Shaping a minibinder against a Demequina single-stranded DNA-binding protein

A phenylalanine lay exposed on a strand of the target, its ring set in a surface crowded with arginines. The target was a single-stranded DNA-binding protein from Demequina, possibly one domain of it, and the binder was a helical miniprotein of 66 residues. All structures here were computed, and the effects on binding are estimates from those models that no experiment has tested.

Target sequence: MFRTRASLSGFIVSEPALTATERGDARLYVRVGQEHFHRGEDGSFTPLEPTFHDLVVFGRTAERAAEHLAKGDRFIAEGRIRRFTRVGTDGVETDAEEFVAARIGHDVARTSYTVERARRAKQEAPAAPEETATQPTPPTLTA

Starting binder sequence: QNFFNSGRTQRERFDLFYSIFQELLDEMDDADPEEYPAILKKYLKELEKYGLTDLRDEFEEMVAEL

The two are predicted to dock like this:
């Protein structure tokens, strides 16, 4: 059975802002956007106003995202939506939402980059079992 | 006195909660599965240290979904 988690994809619209929590953990904040379209009954596609959202990342992922993500980049993130109430300067309570990403990366179809892969020194030496070892010889028919 | 206890907004509490969860994820990514129970125990104590014990069940549910 597949295990799936929620994702968000879009584009980065603000310079990533890296700060720290009370515990000293890295906290990355970015504003992100999503493009939308309306499909008419005639099959046409009409662009709608983009929507914009707050995205937050923590920890090592936040540090690495701050190094590699930039305004304009296309991304895919896995995470959860956080909903909370905030009080504005006028004293009015409003609902707010943030996407909290546990993992984030570039959309590979929309980005050009090079991947640096870990060296094999960390992997144990594989046993090469002969799963395809000898097959029994088919019986020979004799007259 | 109450300044330390009453100074956190809901957002600040969520930031602490999710940063603790992310640190658990980062440590699990580097560890063998037999270490996972000790890692979970460690970060449940971090929740207590920061007054987030009311969110313990949610934290454990999120870990169970990994």
């Amino acid at each position: 059975m597949f295990r799936t988690r929620a994702s968000l994809s879009g584009f980065i619209v603000s310079e990533p802002a890296l700060t720290a929590t009370e515990r000293g953990d890295a906290r990355l904040y970015v504003r992100v956007g999503q493009e939308h379209f309306h499909r008419g009954e005639d099959g046409s596609f009409t662009p709608l106003e983009p929507t914009f959202h707050d995205l937050v990342v923590f920890g090592r992922t936040a540090e690495r995202a701050a190094e590699h993500l930039a305004k304009g980049d296309r991304f895919i993130a896995e995470g959860r939506i956080r909903r909370f109430t905030r009080v504005g300067t006028d004293g009015v309570e409003t609902d707010a939402e943030e996407f909290v990403a546990a993992r984030i990366g570039h959309d590979v179809a929309r980005t050009s980059y090079t991947v640096e892969r870990a060296r094999r020194a960390k992997q144990e030496a594989p046993a090469a079992p002969e799963e395809t070892a000898t097959q029994p010889t088919p019986p020979t028919l004799t007259a | 006195q109450n300044f330390f206890n009453s100074g956190r907004t809901q957002r600040e509490r969520f930031d602490l909660f999710y940063s603790i969860f992310q640190e658990l994820l980062d440590e699990m990514d580097d560890a063998d599965p037999e270490e996972y129970p000790a890692i979970l125990k460690k970060y449940l104590k971090e929740l207590e240290k920061y007054g987030l014990t009311d969110l313990r069940d949610e934290f454990e549910e999120m870990v169970a979904e990994l």

That phenylalanine was the target's Phe58, and the binder's first helix lay across it. The helix began near the target's Arg82 and Phe84, passed a loop carrying Glu22 and Arg23, and ended by Arg60 and Arg103. The other two helices added contacts at the edges. A script chose the swaps, all in the binder, and each mutant was compared with the current lead, initially the starting design.

F14Q/D15M underperformed in silico by a wide margin. In the first helix, the binder's Phe14 had packed against the target's Arg82 and Phe84, while Asp15 had rested on Phe58 and formed a salt bridge with Arg27. The swaps removed a ring and a negative charge together, and the mutant could not be placed on the target with confidence. Neither swap could be blamed individually.

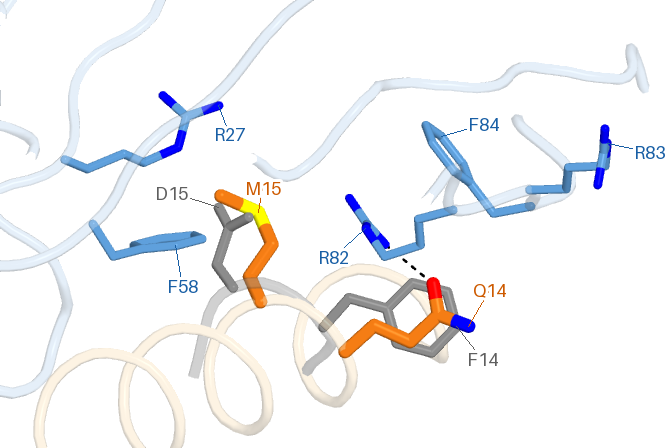
F14Q/D15M beside the target's Arg27, Phe58, Arg82 and Phe84, with old side chains in gray, new ones in orange and target residues in blue. Only one of the repeated predictions is pictured each time, with dashes for its possible hydrogen bonds; the text goes by what most predictions agree on, which may be fewer bonds.

E23H left predicted affinity about the same. Farther along the helix, the binder's Glu23 had formed a salt bridge with the target's Arg23, but also sat near the like-charged Asp25. Histidine gave up the bridge and instead packed against Asp25 and hydrogen-bonded to it. Losing an attraction and a repulsion together may have evened out.

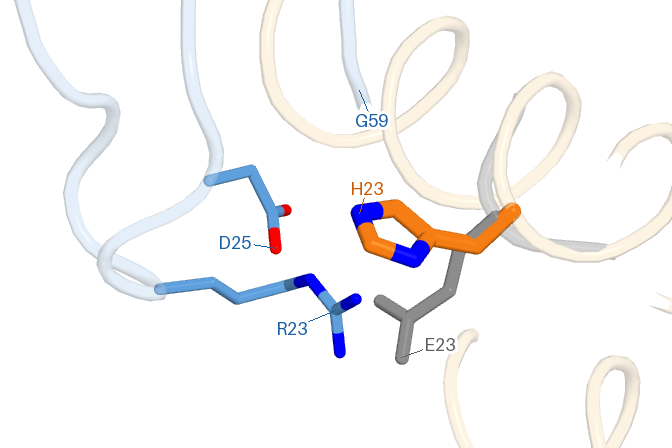
E23H near the target's Arg23, Asp25 and Gly59.

With S19G, predicted affinity rose. The binder's Ser19, in the middle of the helix, had hydrogen-bonded to the target's Asp25 and packed against both Asp25 and Phe58. Glycine, with no side chain, hardly reached either, so new contacts did not explain the gain. Glycine usually destabilizes a helix, but here it may have let the helix settle more comfortably against the target. This mutant became the current lead.

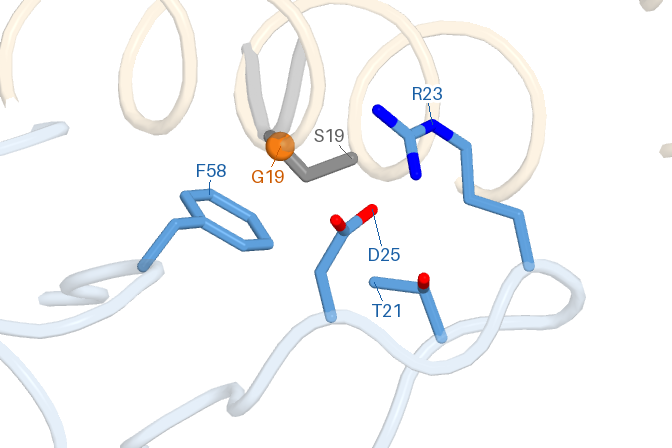
S19G facing the target's Thr21, Arg23, Asp25 and Phe58.

D15N made no appreciable difference in silico. In the current lead, the binder's Asp15 formed salt bridges with the target's Arg27 and Arg82, though it also lay near Glu98. Asparagine, similar in shape but neutral, stayed on Phe58 and hydrogen-bonded to Arg82. Relief from the repulsion with Glu98 may have offset the lost bridges.

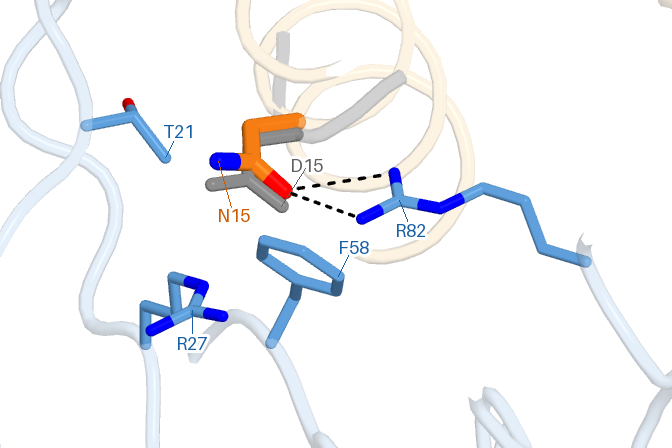
D15N among the target's Arg27, Phe58 and Arg82.

F14E was predicted to bind about as tightly as the current lead. The binder's Phe14 had packed against the target's Arg82 and Phe84, with a backbone hydrogen bond to Arg82, whereas glutamate only grazed that arginine. The binder's Gln10 also lost its hydrogen bond to the backbone of the target's Thr85. The contacts did not explain why so much could go, but the ring was apparently dispensable.

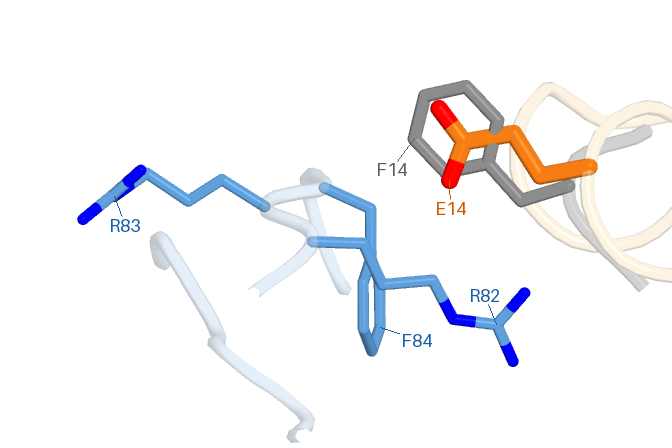
F14E next to the target's Arg82, Arg83 and Phe84.

Y18D/E23S outperformed the current lead in silico. The binder's Tyr18 had packed against the target's Phe58, Val100 and Arg82. Aspartate kept touching Phe58 and Val100 and made a salt bridge with Arg82, a natural pairing on so basic a surface. At binder position 23, serine replaced the mixed attraction and repulsion of glutamate with hydrogen bonds to the target's Arg23 and Asp25. Either swap or both could have helped, and both joined S19G in the current lead.

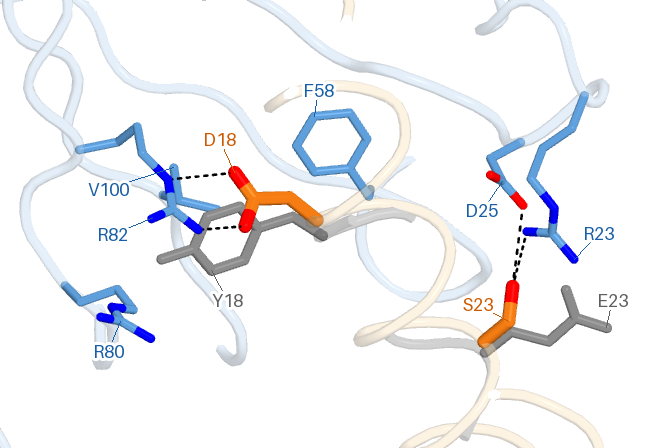
Y18D/E23S with the target's Arg23, Asp25, Phe58, Arg80, Arg82 and Val100.

Predicted affinity held steady with R11I. Near the start of the helix, the binder's Arg11 had packed on the target's Phe84 while sitting close to the positive Arg27. Isoleucine preserved the packing and removed the repulsion, to no clear benefit. This suggested that either kind of side chain could cover Phe84 adequately.

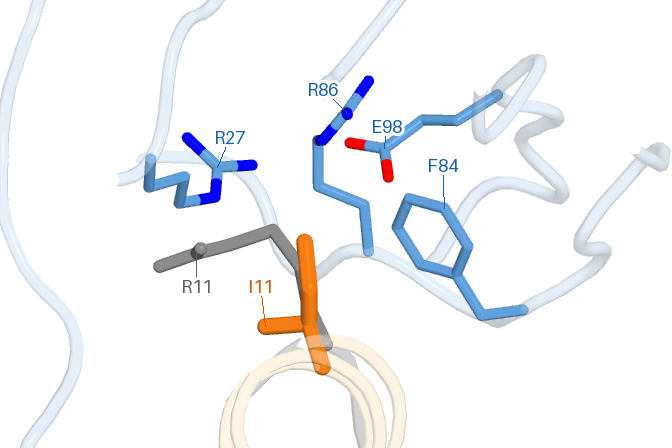
R11I near the target's Arg27, Phe84, Arg86 and Glu98.

L16F performed much like the current lead in silico. The binder's Leu16 had packed against Glu22 and Arg23 in the target's loop, and phenylalanine touched only Glu22. Elsewhere, the target's Arg82 traded a salt bridge with the binder's Glu58 for one with the binder's Asp15. The loop seemed to accommodate a larger hydrophobic side chain without rewarding it.

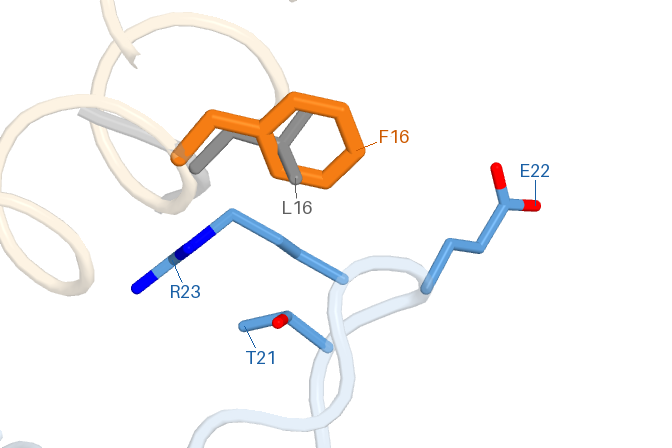
L16F against the target's Thr21, Glu22 and Arg23.

S23Y brought no real change in predicted affinity. The binder's Ser23 had hydrogen-bonded to the target's Arg23 and Asp25. Tyrosine instead packed on Asp25 and Gly59 and reached the backbone of Ala26 with a hydrogen bond. Like histidine earlier, it indicated that this position had room for a ring and more than one workable set of partners.

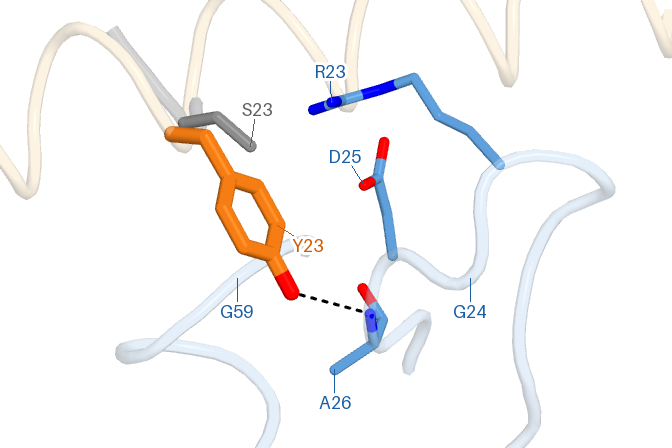
S23Y alongside the target's Arg23, Asp25, Ala26 and Gly59.

E46D was also predicted to bind about equally well. From the second helix, the binder's Glu46 had formed a salt bridge with the target's Arg23. Aspartate, shorter by a methylene group, kept that bridge, presumably because the long, flexible arginine could adjust.

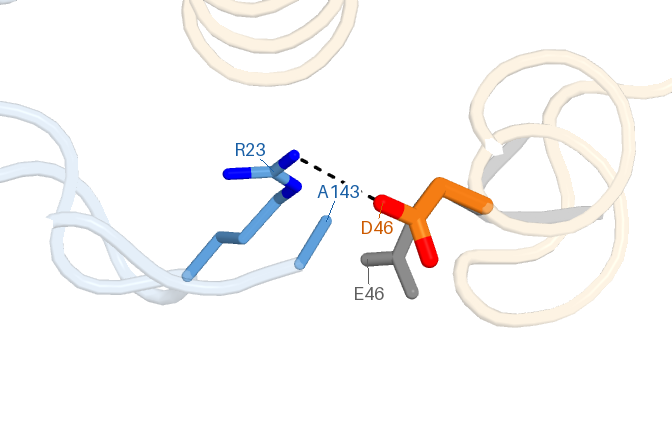
E46D with the target's Arg23 and Ala143.

With D30L, predicted affinity fell sharply. At the end of the first helix, the binder's Asp30 had formed a salt bridge with the target's Arg60, and leucine found no stable partner. Hydrogen bonds also vanished farther back: from the binder's Gln22 to the backbone of the target's Ala102, from Ser23 to the target's Asp25, and from the backbone of Asp26 to Arg60. The cost may therefore have reflected a broader unseating of this end of the helix.

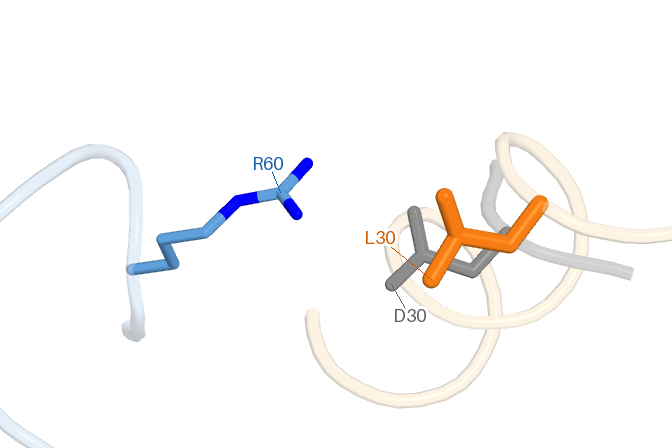
D30L opposite the target's Arg60.

F14L was predicted to bind more tightly. Leucine kept the packing that the binder's Phe14 had made against the target's Arg82 and Phe84, and its backbone hydrogen-bonded to Arg82. The binder's Asp15 took over a salt bridge to Arg82 from Glu58 and no longer lay close to the target's Glu98. L16F had produced a similar exchange without a gain, so the explanation may lie in leucine's fit: it offered hydrophobic contact, which glutamate had not, with less bulk than a ring. F14L was carried into the current lead.

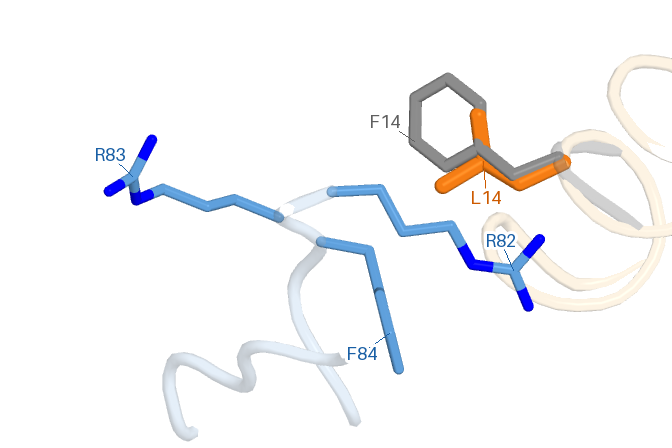
F14L beside the target's Arg82, Arg83 and Phe84.

L16Q was predicted to bind more weakly. The binder's Leu16 had packed on the target's Arg23, whereas glutamine hydrogen-bonded to the target's Glu22. The binder's Arg8 lost its salt bridge to that same glutamate, and Asp15 again lay near the target's Glu98. Given that phenylalanine had been tolerated, the position seemed to prefer a nonpolar side chain to one that might compete for Glu22.

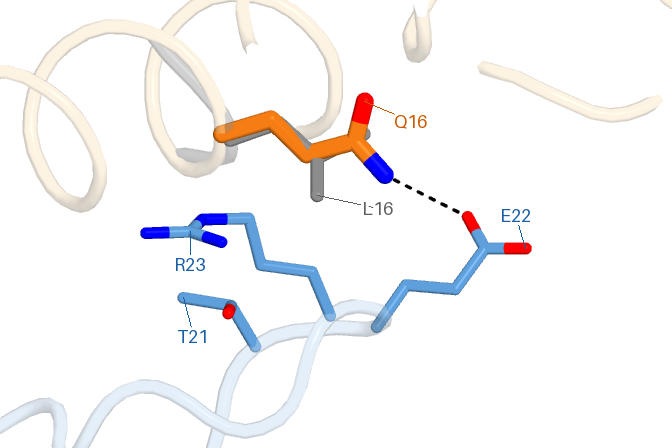
L16Q by the target's Thr21, Glu22 and Arg23.

Q10W/D26N underperformed in silico. The binder's Gln10 had hydrogen-bonded to the backbone of the target's Thr85, while the bulky tryptophan made no lasting contact. At the other end of the helix, Asn26 kept the packing of Asp26 on the target's Arg60 and the bond to that arginine's backbone. It lost the bond from its own backbone but gained one to the target's Thr61. Tryptophan's lack of a partner was a plausible cause, though the swaps were not tested separately.

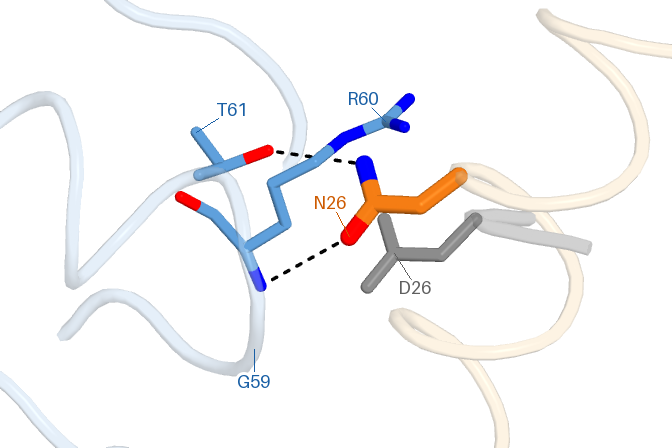
The D26N swap near the target's Gly59, Arg60 and Thr61.

D26L left predicted affinity essentially unchanged. Leucine packed on the target's Arg60 without the hydrogen bonds of the binder's Asp26, and the binder's Leu25 gained packing against the target's Ala102 and Arg103, perhaps in compensation. Notably, the binder's Asp30 lost its salt bridge to Arg60 here without a net penalty, so that bridge alone was unlikely to explain the result of D30L.

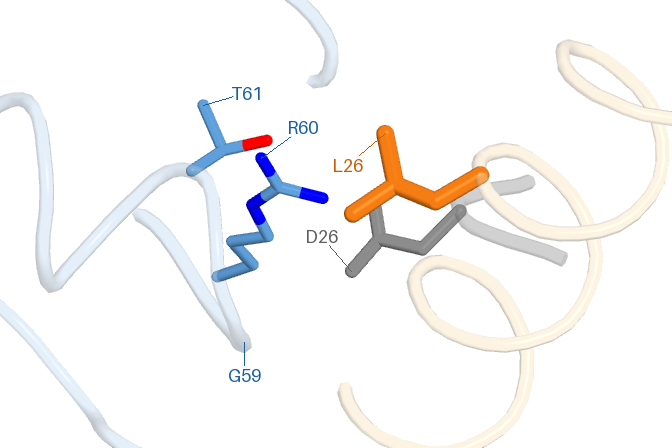
D26L next to the target's Gly59, Arg60 and Thr61.

L14E/L16Y was predicted to bind far more weakly. At binder position 14, glutamate added a salt bridge to the target's Arg82 but abandoned leucine's packing on Phe84. Tyr16 packed on the target's Arg23 as leucine had and added a hydrogen bond to the target's Glu22, while the binder's Gln10 lost its bond to Thr85. Glutamate had earlier only matched phenylalanine, so it may have surrendered leucine's advantage, and tyrosine put a polar group where glutamine had fared poorly. Their shares of the loss could not be separated.

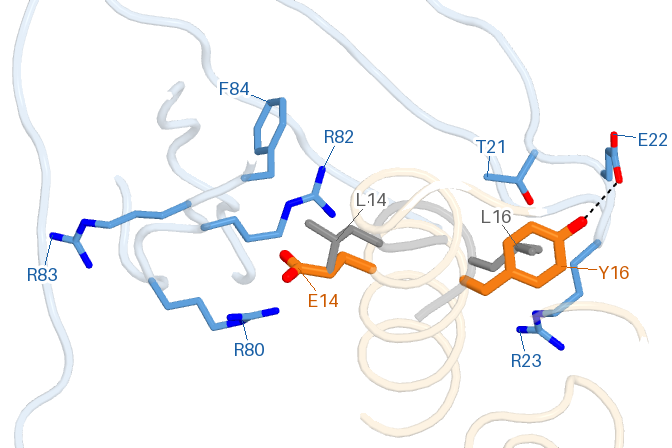
L14E/L16Y with the target's Glu22, Arg23, Arg80, Arg82 and Phe84.

Q10E neither outperformed nor underperformed the current lead in silico. Glutamate retained the hydrogen bond from binder position 10 to the backbone of the target's Thr85 and added packing on Phe84. The similar length of the two side chains seemed to matter more than their charge.

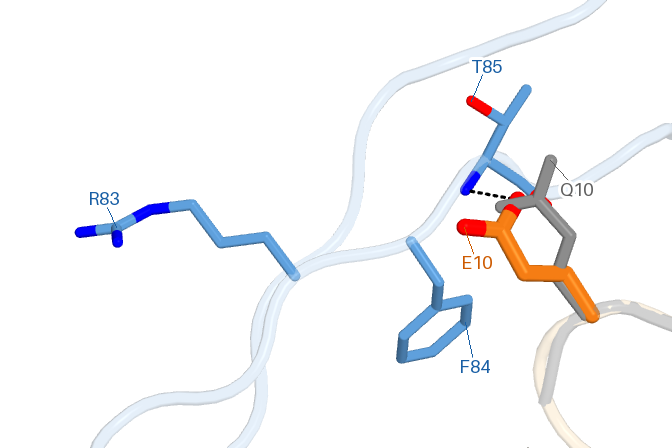
Q10E near the target's Arg83, Phe84 and Thr85.

The best design overall carried F14L/Y18D/S19G/E23S. It was predicted to bind far more tightly than the starting design, and its interface was modelled with confidence.

Final binder sequence: QNFFNSGRTQRERLDLFDGIFQSLLDEMDDADPEEYPAILKKYLKELEKYGLTDLRDEFEEMVAEL

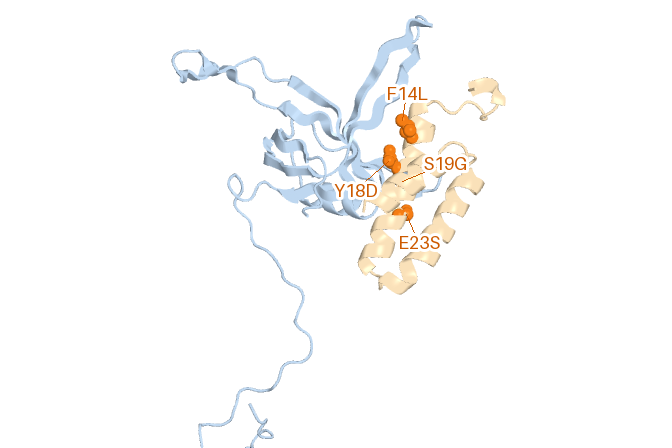
The final complex, with the target in pale blue, the binder in pale orange and side chains that differ from the start as orange spheres.

The predictions favored a helix lying across the target's Phe58, with compact side chains along its middle. Glycine was preferred to serine at binder position 19, and leucine to phenylalanine at 14, against the target's Arg82 and Phe84. Aspartate at 18, which in the final model bridged to the target's Arg80 and Arg82, was favored together with serine at 23, although their contributions were never separated. Position 16 suited a nonpolar side chain against the target's loop, and aspartate at 30, facing Arg60, was worth keeping. Binder Gln22 and Asp29 engaged the target's Ala102 and Arg103 but were never varied.

The models were more permissive at binder positions 10, 11, 15, 23, 26 and 46, where at least one alternative was tolerated. They argued against leucine at 30, glutamine at 16, and the pairs F14Q/D15M, Q10W/D26N and L14E/L16Y. Even on this arginine-rich target, an added salt bridge or hydrogen bond did not guarantee higher predicted affinity, particularly when it came at the expense of hydrophobic packing.